The target is the Co2+/Mg2+ efflux protein ApaG from a Bdellovibrionales bacterium.

Target sequence: MQQVEKLEQYSEKTRGIEVTVAPVFLQQESDIDQSVYAYSYTVRIRNEGTVAVKLINRHWVVMSGGRQIADVKGEGVVGQQPILGPGEAYEYTSGTIVVDPVGSMHGTYTFHSETGEFFDVAIPSFNLLFIASDTIH

Starting minibinder sequence: MEEERRRRRERYLLIGLRIAERSAREELEKGNSYANVTQEFIVVDGDEVSFYEMQVTMEKDDDGDYLEYVKITELEQ

Predicted complex (target, then binder):
């Protein structure tokens, strides 16, 4: 079976911290006839600043039809609170299952700087509906 | 009703597990004989939102790849 061909990257930089998200629609894991849409997304976080930071919390917002349908907060990511020194990066993959054909996600990570400051870093908004437009020849 | 909701939830968890298993297999394809993957999944079904952590360990041997360990934890919101 051929791999999924549509790879997009969304990126946003906040106070020297770059967050890149690469979502993928998972056709084999989805069931469009039953309105089950499965996505994976790979997140890369890179500290392009000059001080170390620690990821403390994440906050995800899922949107559909112009309104918020989910708000998920938690400590760390994938069971970890990584510390990123200058120039270091952390990457993880996660997923979303939505029973709705159209949506998007965005959010924030809360970091703690070695200088004592807490600050939020934006997660770029990305779409969860892209596969439907690629079935036309 | 309650039985149908349970069946849908089980289906969503199986999908999440397959996604995590795929990630573990990709690690094995890099030449590792052992992969330990932790992934998080958000399930949105109407107004119902569930949040899970899946831990998957896979091992490669002469017969192929196989699951060594699976743990699914529902996380508080």
């Amino acid at each position: 079976m051929q791999q999924v061909e549509k790879l997009e990257q969304y990126s946003e930089k906040t106070r020297g911290i770059e967050v890149t998200v690469a979502p993928v629609f998972l056709q084999q894991e989805s069931d469009i006839d039953q309105s089950v849409y499965a996505y994976s997304y790979t997140v890369r976080i890179r500290n392009e600043g000059t001080v170390a930071v620690k990821l403390i919390n994440r906050h995800w917002v899922v949107m559909s039809g112009g309104r918020q349908i989910a708000d998920v907060k938690g400590e760390g990511v994938v069971g970890q609170q990584p510390i990123l020194g200058p120039g270091e990066a952390y990457e993880y993959t996660s997923g979303t299952i939505v029973v709705d054909p159209v949506g998007s996600m965005h959010g924030t990570y809360t970091f703690h700087s070695e200088t004592g400051e807490f600050f939020d870093v934006a997660i770029p908004s990305f779409n969860l509906l892209f596969i439907a437009s690629d079935t036309i020849h | 009703m309650e039985e149908e909701r349970r069946r849908r939830r089980e289906r969503y968890l199986l999908i999440g597990l397959r996604i995590a298993e795929r990630s573990a297999r990709e690690e094995l394809e890099k030449g590792n004989s052992y992969a330990n993957v932790t992934q998080e999944f958000i399930v949105v079904d109407g107004d119902e939102v569930s949040f899970y952590e899946m831990q998957v360990t896979m091992e490669k041997d002469d017969d192929g790849d196989y699951l060594e360990y699976v743990k699914i934890t529902e996380l508080e919101q």

Every structure and binding effect described here was predicted by computation, and none was measured.

Trial 1 introduced S33T and Q39Y, and the variant's predicted engagement with the target intensified greatly over the starting design. Binder residue 33, in a loop, made no lasting contact as serine or threonine. In the binder's first strand, Q39 had rested against target T93, whereas Y39 covered both T93 and S94. A broad aromatic ring may suit this stretch of target strand, although neither substitution was tested alone. The variant became the incumbent, the best design so far and the base for further substitutions.

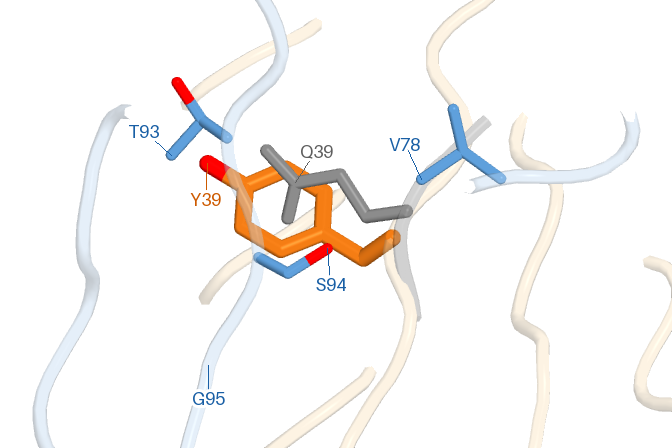
Q39Y is shown with target V78, T93, S94 and G95, with the old side chain in gray, the new one in orange and the target's residues in blue. These views use one predicted model apiece and draw its polar contacts as dashes; the text goes by what most predictions agree on, which may be fewer bonds.

Trial 2 made I15L in the binder's first helix, and predicted binding came out far weaker than for the incumbent. Leucine touched the same target residues as isoleucine, E29 and I97, while binder Q77 lost its contact with target V72. These contacts hardly explain so large a drop, but the site may depend on where the side chain branches. I15 was kept.

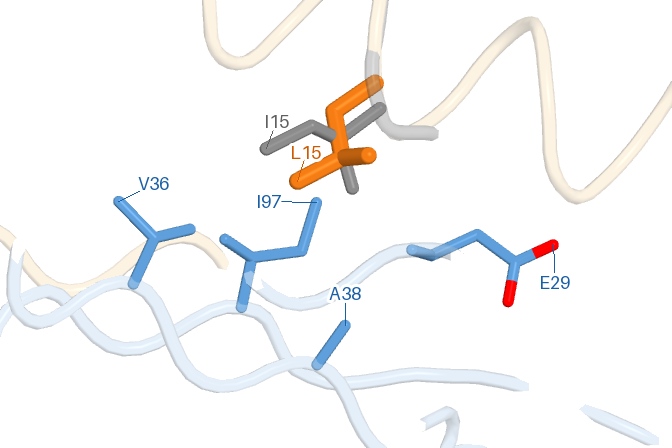
I15L is shown with target E29, V36, A38 and I97.

Trial 3 tested F51V in the binder's second strand, and the modelled interface was better than the incumbent's. F51 had lain against target R58 and V72, and valine kept only V72. Binder Y12 and F41 gained contact with target I97, and binder Y39 formed a hydrogen bond to the backbone of target G95, though a few contacts elsewhere were lost. A smaller, strand-favoring side chain may have let the binder settle more comfortably. F51V was carried forward.

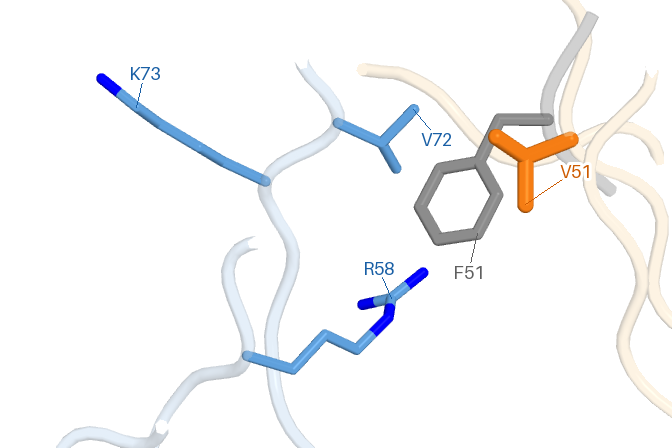
F51V is shown with target R58, V72 and K73.

Trial 4 combined E40D and T57D, giving a much weaker predicted hit than the incumbent. In the binder's first strand, D40 retained the salt bridge to target R58 and the backbone hydrogen bonds to target S94 and G95, but the shorter side chain no longer lay against target V78. Binder Y39 also lost its bond to target G95. Binder residue 57, in the second strand, had no persistent contact in either form, so any harm there was probably indirect. Both were discarded.

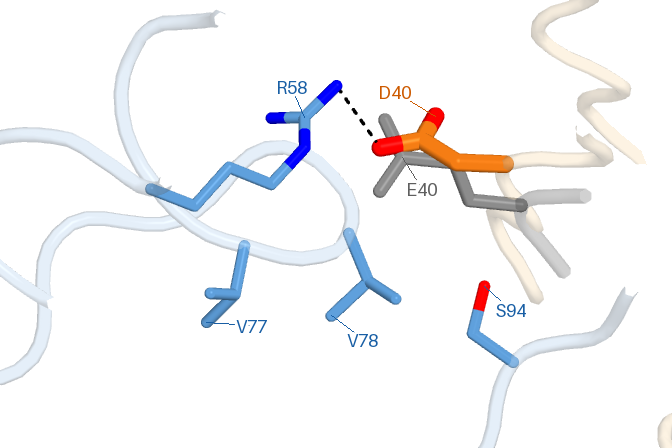
E40D is shown with target R58, V77, V78 and S94.

Trial 5 took E40D alone, which was predicted to reduce affinity. This time D40 touched target V78 and hydrogen-bonded to its backbone, but the salt bridge to target R58 was gone. Aspartate is one carbon shorter than glutamate and, in this setting, apparently could not serve both partners at once. The milder loss suggested that T57D had added to the damage in trial 4. The incumbent stayed.

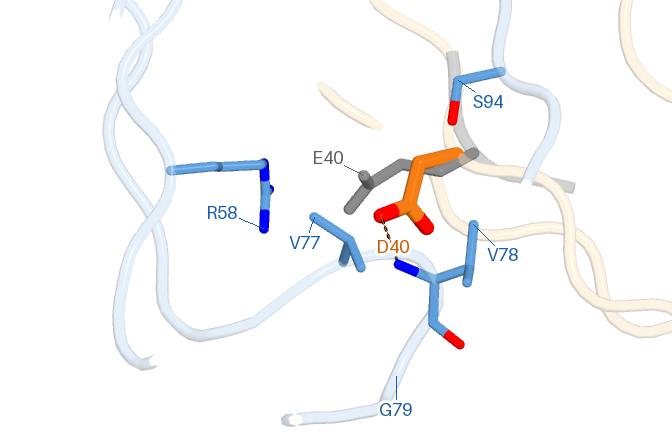
E40D is shown with target R58, V77, V78, G79 and S94.

Trial 6 paired R22Y with V43M, and predicted engagement with the target faded sharply. Binder R22, in the first helix, had formed a salt bridge with target E29. Uncharged tyrosine only grazed target Q2, and binder R18 took over the bridge. In the first strand, M43 touched target I97 as valine had, but nearby binder Y39 and F41 lost contacts with target S94, G95 and I97. Either the lost charge or a disturbed strand could have been responsible, and neither substitution was kept.

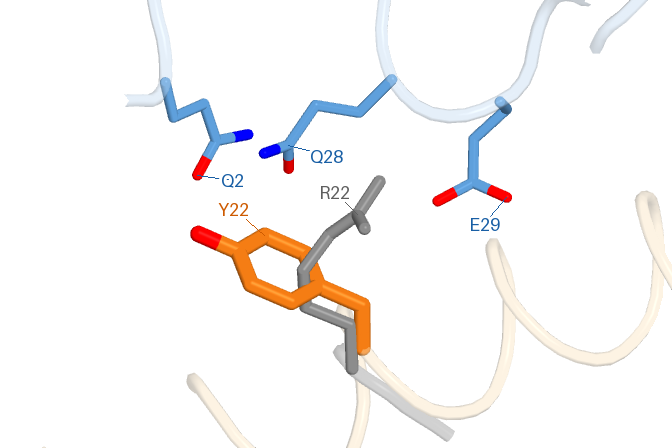
R22Y is shown with target Q2, Q28 and E29.

Trial 7 made Y66H, and predicted binding came out about equal to the incumbent's. This position in the binder's third strand had no sustained contact with the target as either residue, which probably explains the indifference. Y66 remained.

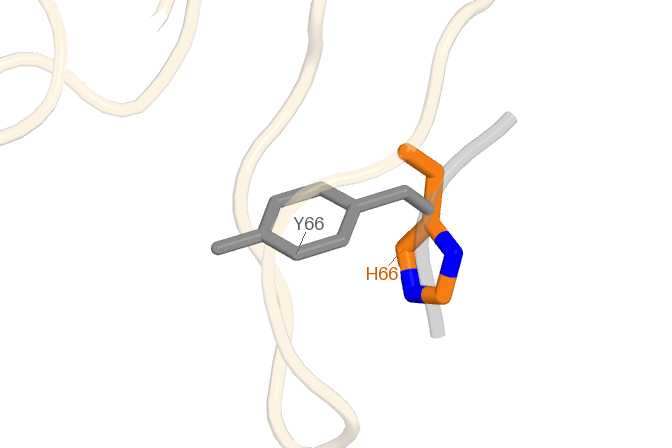
Y66H is shown, with no target residue close enough to be drawn.

Trial 8 brought in T38F and I42T, both in the binder's first strand, and the modelled interface was worse than the incumbent's. T38 had packed against target V78, which the bulkier phenylalanine only brushed. T42 preserved the backbone hydrogen bonds to target G95 and I97 but lost isoleucine's contacts with target W60 and V72. A small polar side chain is probably a poor match for that hydrophobic patch, though T38F may have shared the blame. The pair was dropped.

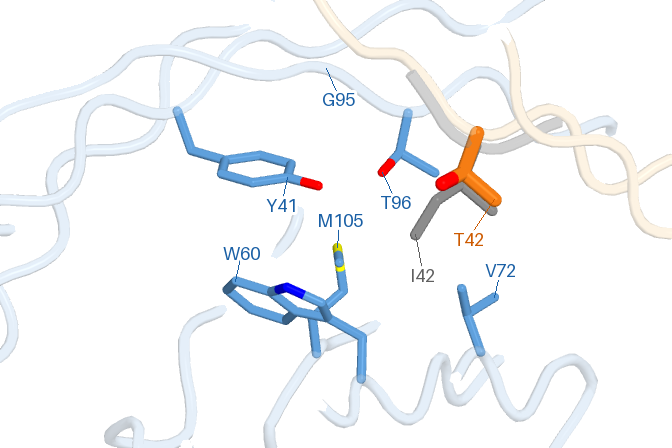
I42T is shown with target Y41, W60, V72, G95, T96 and M105.

Trial 9 joined R18L with V49F and yielded a weaker predicted hit than the incumbent. In the binder's first helix, leucine gave up arginine's glancing contact with target Q28 and E29. In the second strand, F49 spread from target A70 onto D71 and V72. Some new contacts appeared elsewhere, but binder Y39 lost its bond to target G95 and binder D45 left target V99. The large ring may have shifted the binder's strands, or the arginine may have been missed. The added contacts brought no net benefit, and the incumbent stood.

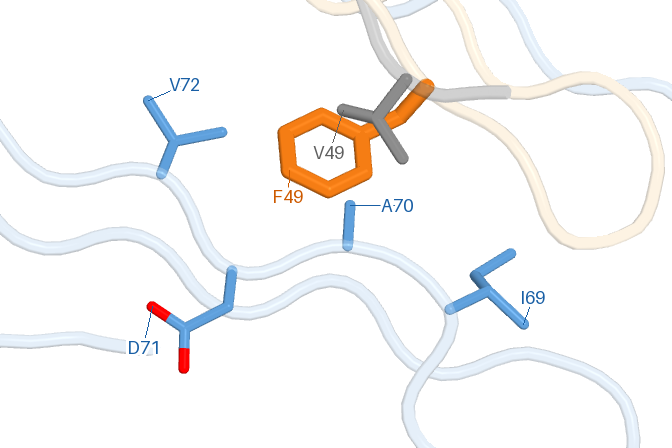
V49F is shown with target I69, A70, D71 and V72.

Trial 10 tested E53R in the binder's second strand, a substitution predicted to be affinity-neutral. Glutamate and arginine both merely skimmed the target loop at V78 and G79, so reversing the charge had little visible consequence in this incumbent. It was not adopted.

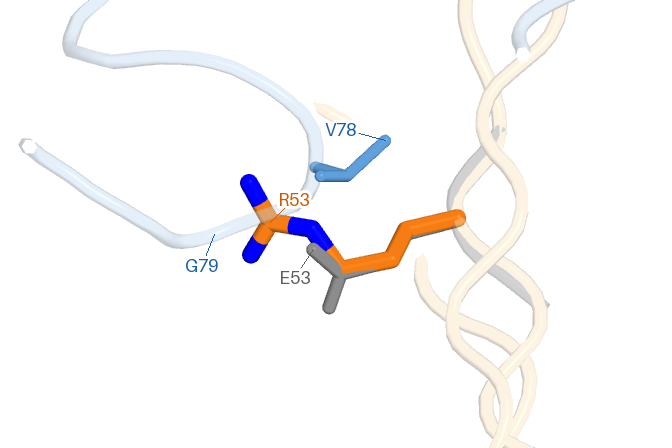
E53R is shown with target V78 and G79.

Trial 11 combined I42S and E53N, and the variant's predicted engagement with the target fell steeply. Binder S42 kept the backbone pairing with target G95 and I97 and added hydrogen bonds to target T96, but lost the packing on target W60 and V72. Binder N53 stayed at the fringe of target V78 and G79. Together with trial 8, this suggested that polar bonds could not replace hydrophobic bulk at binder position 42, although neither trial changed it alone. Both substitutions were set aside.

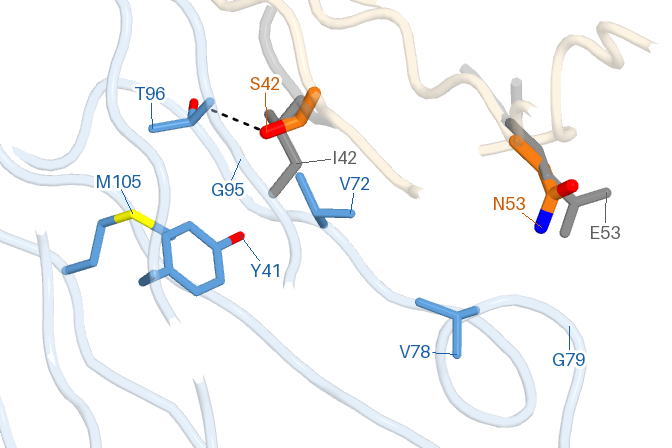
I42S and E53N are shown with target Y41, V72, V78, G79, G95, T96 and M105.

Trial 12 put E40D and E53R together, and predicted binding came out stronger than for the incumbent. Binder D40 held its contact with target V78 and its backbone bonds to target S94 and G95, but had no salt bridge to target R58. Binder R53 sat close to that arginine, a normally unfavorable meeting of like charges. Binder I42 gained contact with target T96, while binder Y39 lost its bond to target G95.

These contacts do not readily explain the gain. On the same incumbent, E40D alone had hurt and E53R alone had been neutral, so the benefit belonged to the combination, perhaps through a changed balance of charge between the two strands. The double variant became the new incumbent.

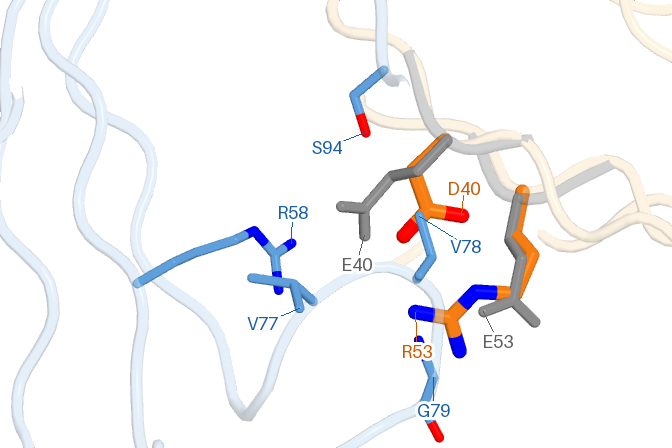
E40D and E53R are shown with target R58, V77, V78, G79 and S94.

Trial 13 introduced E21I and E48D, and the modelled interface was about as good as the incumbent's. Neither binder position, in the first helix and second strand respectively, held a contact with the target before or after. Binder V44 picked up target A70 to no evident advantage, and the incumbent was retained.

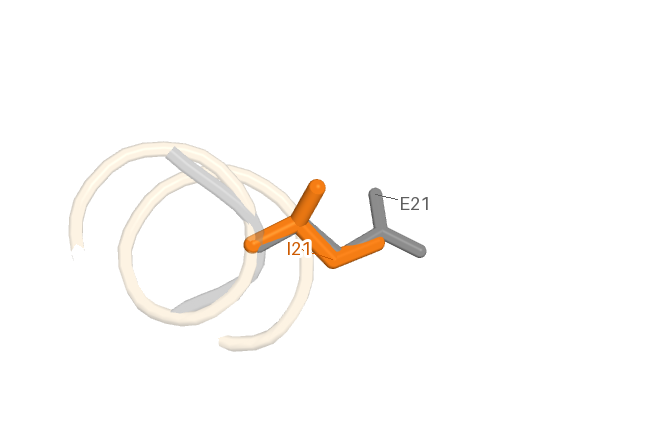
E21I is shown, with no target residue near enough to appear.

Trial 14 replaced two binder glycines through G16V and G46R, producing a weaker predicted hit than the incumbent. V16, in the first helix, made only faint contact with target I97, and loop residue 46 stayed marginal to target V99. Binder Y39 lost a hydrogen bond to target S40, and binder I42 left target T96. Glycine fits tight spaces and unusual turns, so either replacement may have strained the binder. Both glycines were kept.

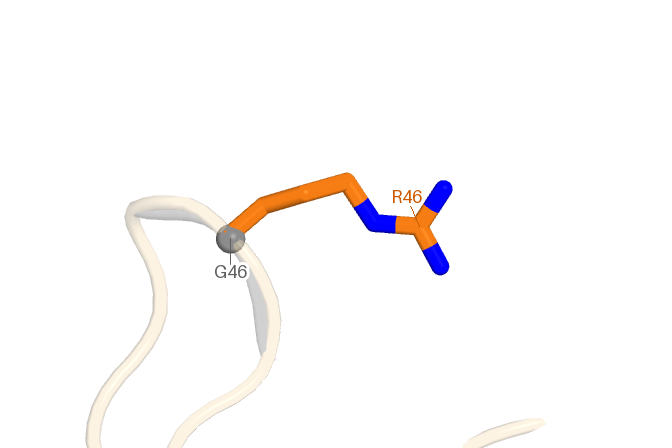
G46R is shown, with no target residue within drawing range.

Trial 15 made Y12F and E26K in the binder's first helix, a pair predicted to reduce affinity. F12 packed against target V36 and I97 just as tyrosine had, and residue 26 had no stable contact with either charge. Binder R53 gained contact with target V78, but binder Y39 lost its bond to target S40 and binder D45 left target V99. Whether the missing hydroxyl or the charge reversal was the cause remained unclear, and neither was carried forward.

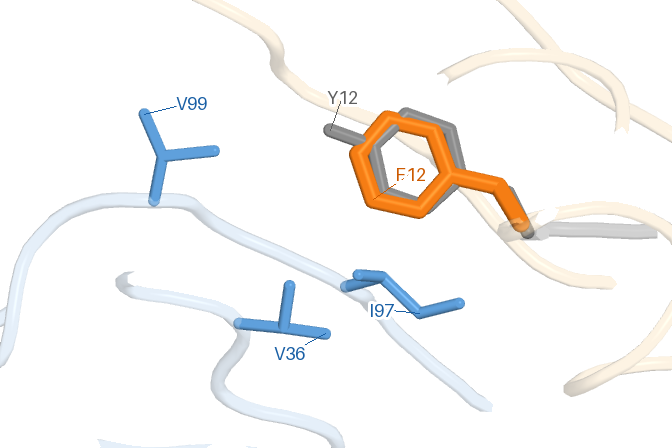
Y12F is shown with target V36, I97 and V99.

Trial 16 tested R25K and Y34T, and predicted engagement with the target held steady. Binder residues 25, in the first helix, and 34, in the first strand, had no regular target partner in either form, consistent with their tolerance of these substitutions. The incumbent was unchanged.

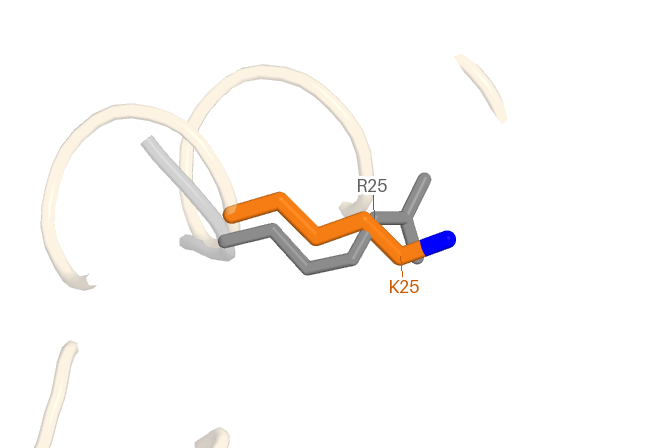
R25K is shown, with no target residue close enough to be drawn.

Trial 17 paired R18Q with D47G, and predicted binding came out weaker than for the incumbent. Binder R18 had lightly touched target Q28 and E29, and glutamine brushed only E29. Binder loop residue 47 made no lasting contact, yet binder Y39 lost target S40 and S94, and binder F41 lost target I97. As in trial 9, removing a positive charge near target E29 may have mattered, but so might a more flexible loop. The pair was rejected.

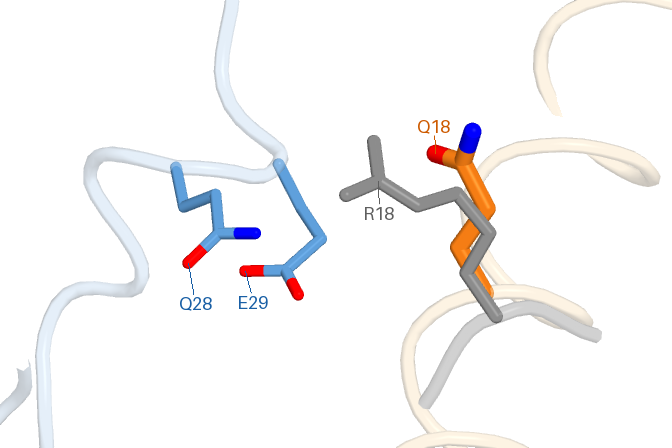
R18Q is shown with target Q28 and E29.

Trial 18 introduced R11A and D40A, and the modelled interface was far worse than the incumbent's. In the binder's first helix, alanine lost the contact R11 had made with target V36. Binder A40 kept the backbone bonds to target S94 and G95 but no longer reached target V78. Binder I42 also slipped off target W60 and T96, and binder Y39 lost its bond to target S40. Trimming both side chains apparently loosened the interface, though their shares could not be separated. Neither was kept.

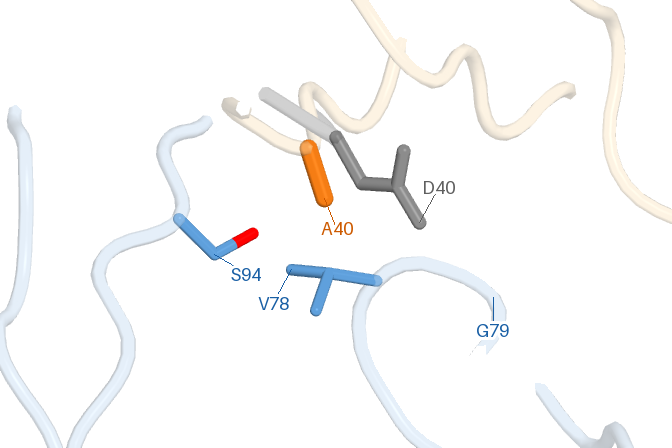
D40A is shown with target V78, G79 and S94.

The best design overall was the trial 12 variant, carrying S33T, Q39Y, E40D, F51V and E53R. It was predicted to bind far better than the starting design, and its interface was modelled with confidence.

Final sequence: MEEERRRRRERYLLIGLRIAERSAREELEKGNTYANVTYDFIVVDGDEVSVYRMQVTMEKDDDGDYLEYVKITELEQ

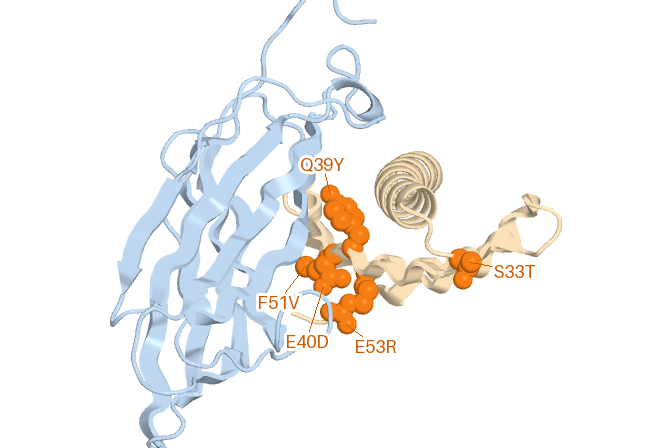
The whole final complex is shown with the target in pale blue, the binder in pale orange and the side chains that differ from the start as orange spheres.

Against this target, the predictions favored a binder strand whose residues 40, 42 and 44 paired through their backbones with the target strand from S94 to I97. That pairing survived even in poor variants, so the side chains evidently mattered too. The favored strand had tyrosine at 39 over target T93 and S94, an acidic residue at 40 reaching target V78, and hydrophobic isoleucine at 42 on target W60 and V72. Glutamate at 40 did better when 53 was glutamate, and aspartate did better when 53 was arginine. In the second strand, compact valines at 49 and 51 suited target A70 and V72.

Around target I97, the predictions favored a hydrophobic cluster of binder Y12, I15, F41 and V43, with isoleucine strongly preferred to leucine at 15. They also favored keeping binder R11 by target V36, and R18 and R22 near target E29, though these arginines were only changed alongside other residues. The models argued against small polar residues at 42, aromatic bulk at 51 and possibly 38 and 49, and, less certainly, aspartate at 57 or replacing the glycines at 16 and 46. Substitutions confined to positions away from the target brought no predicted gain, and extra contacts alone were no guarantee of one.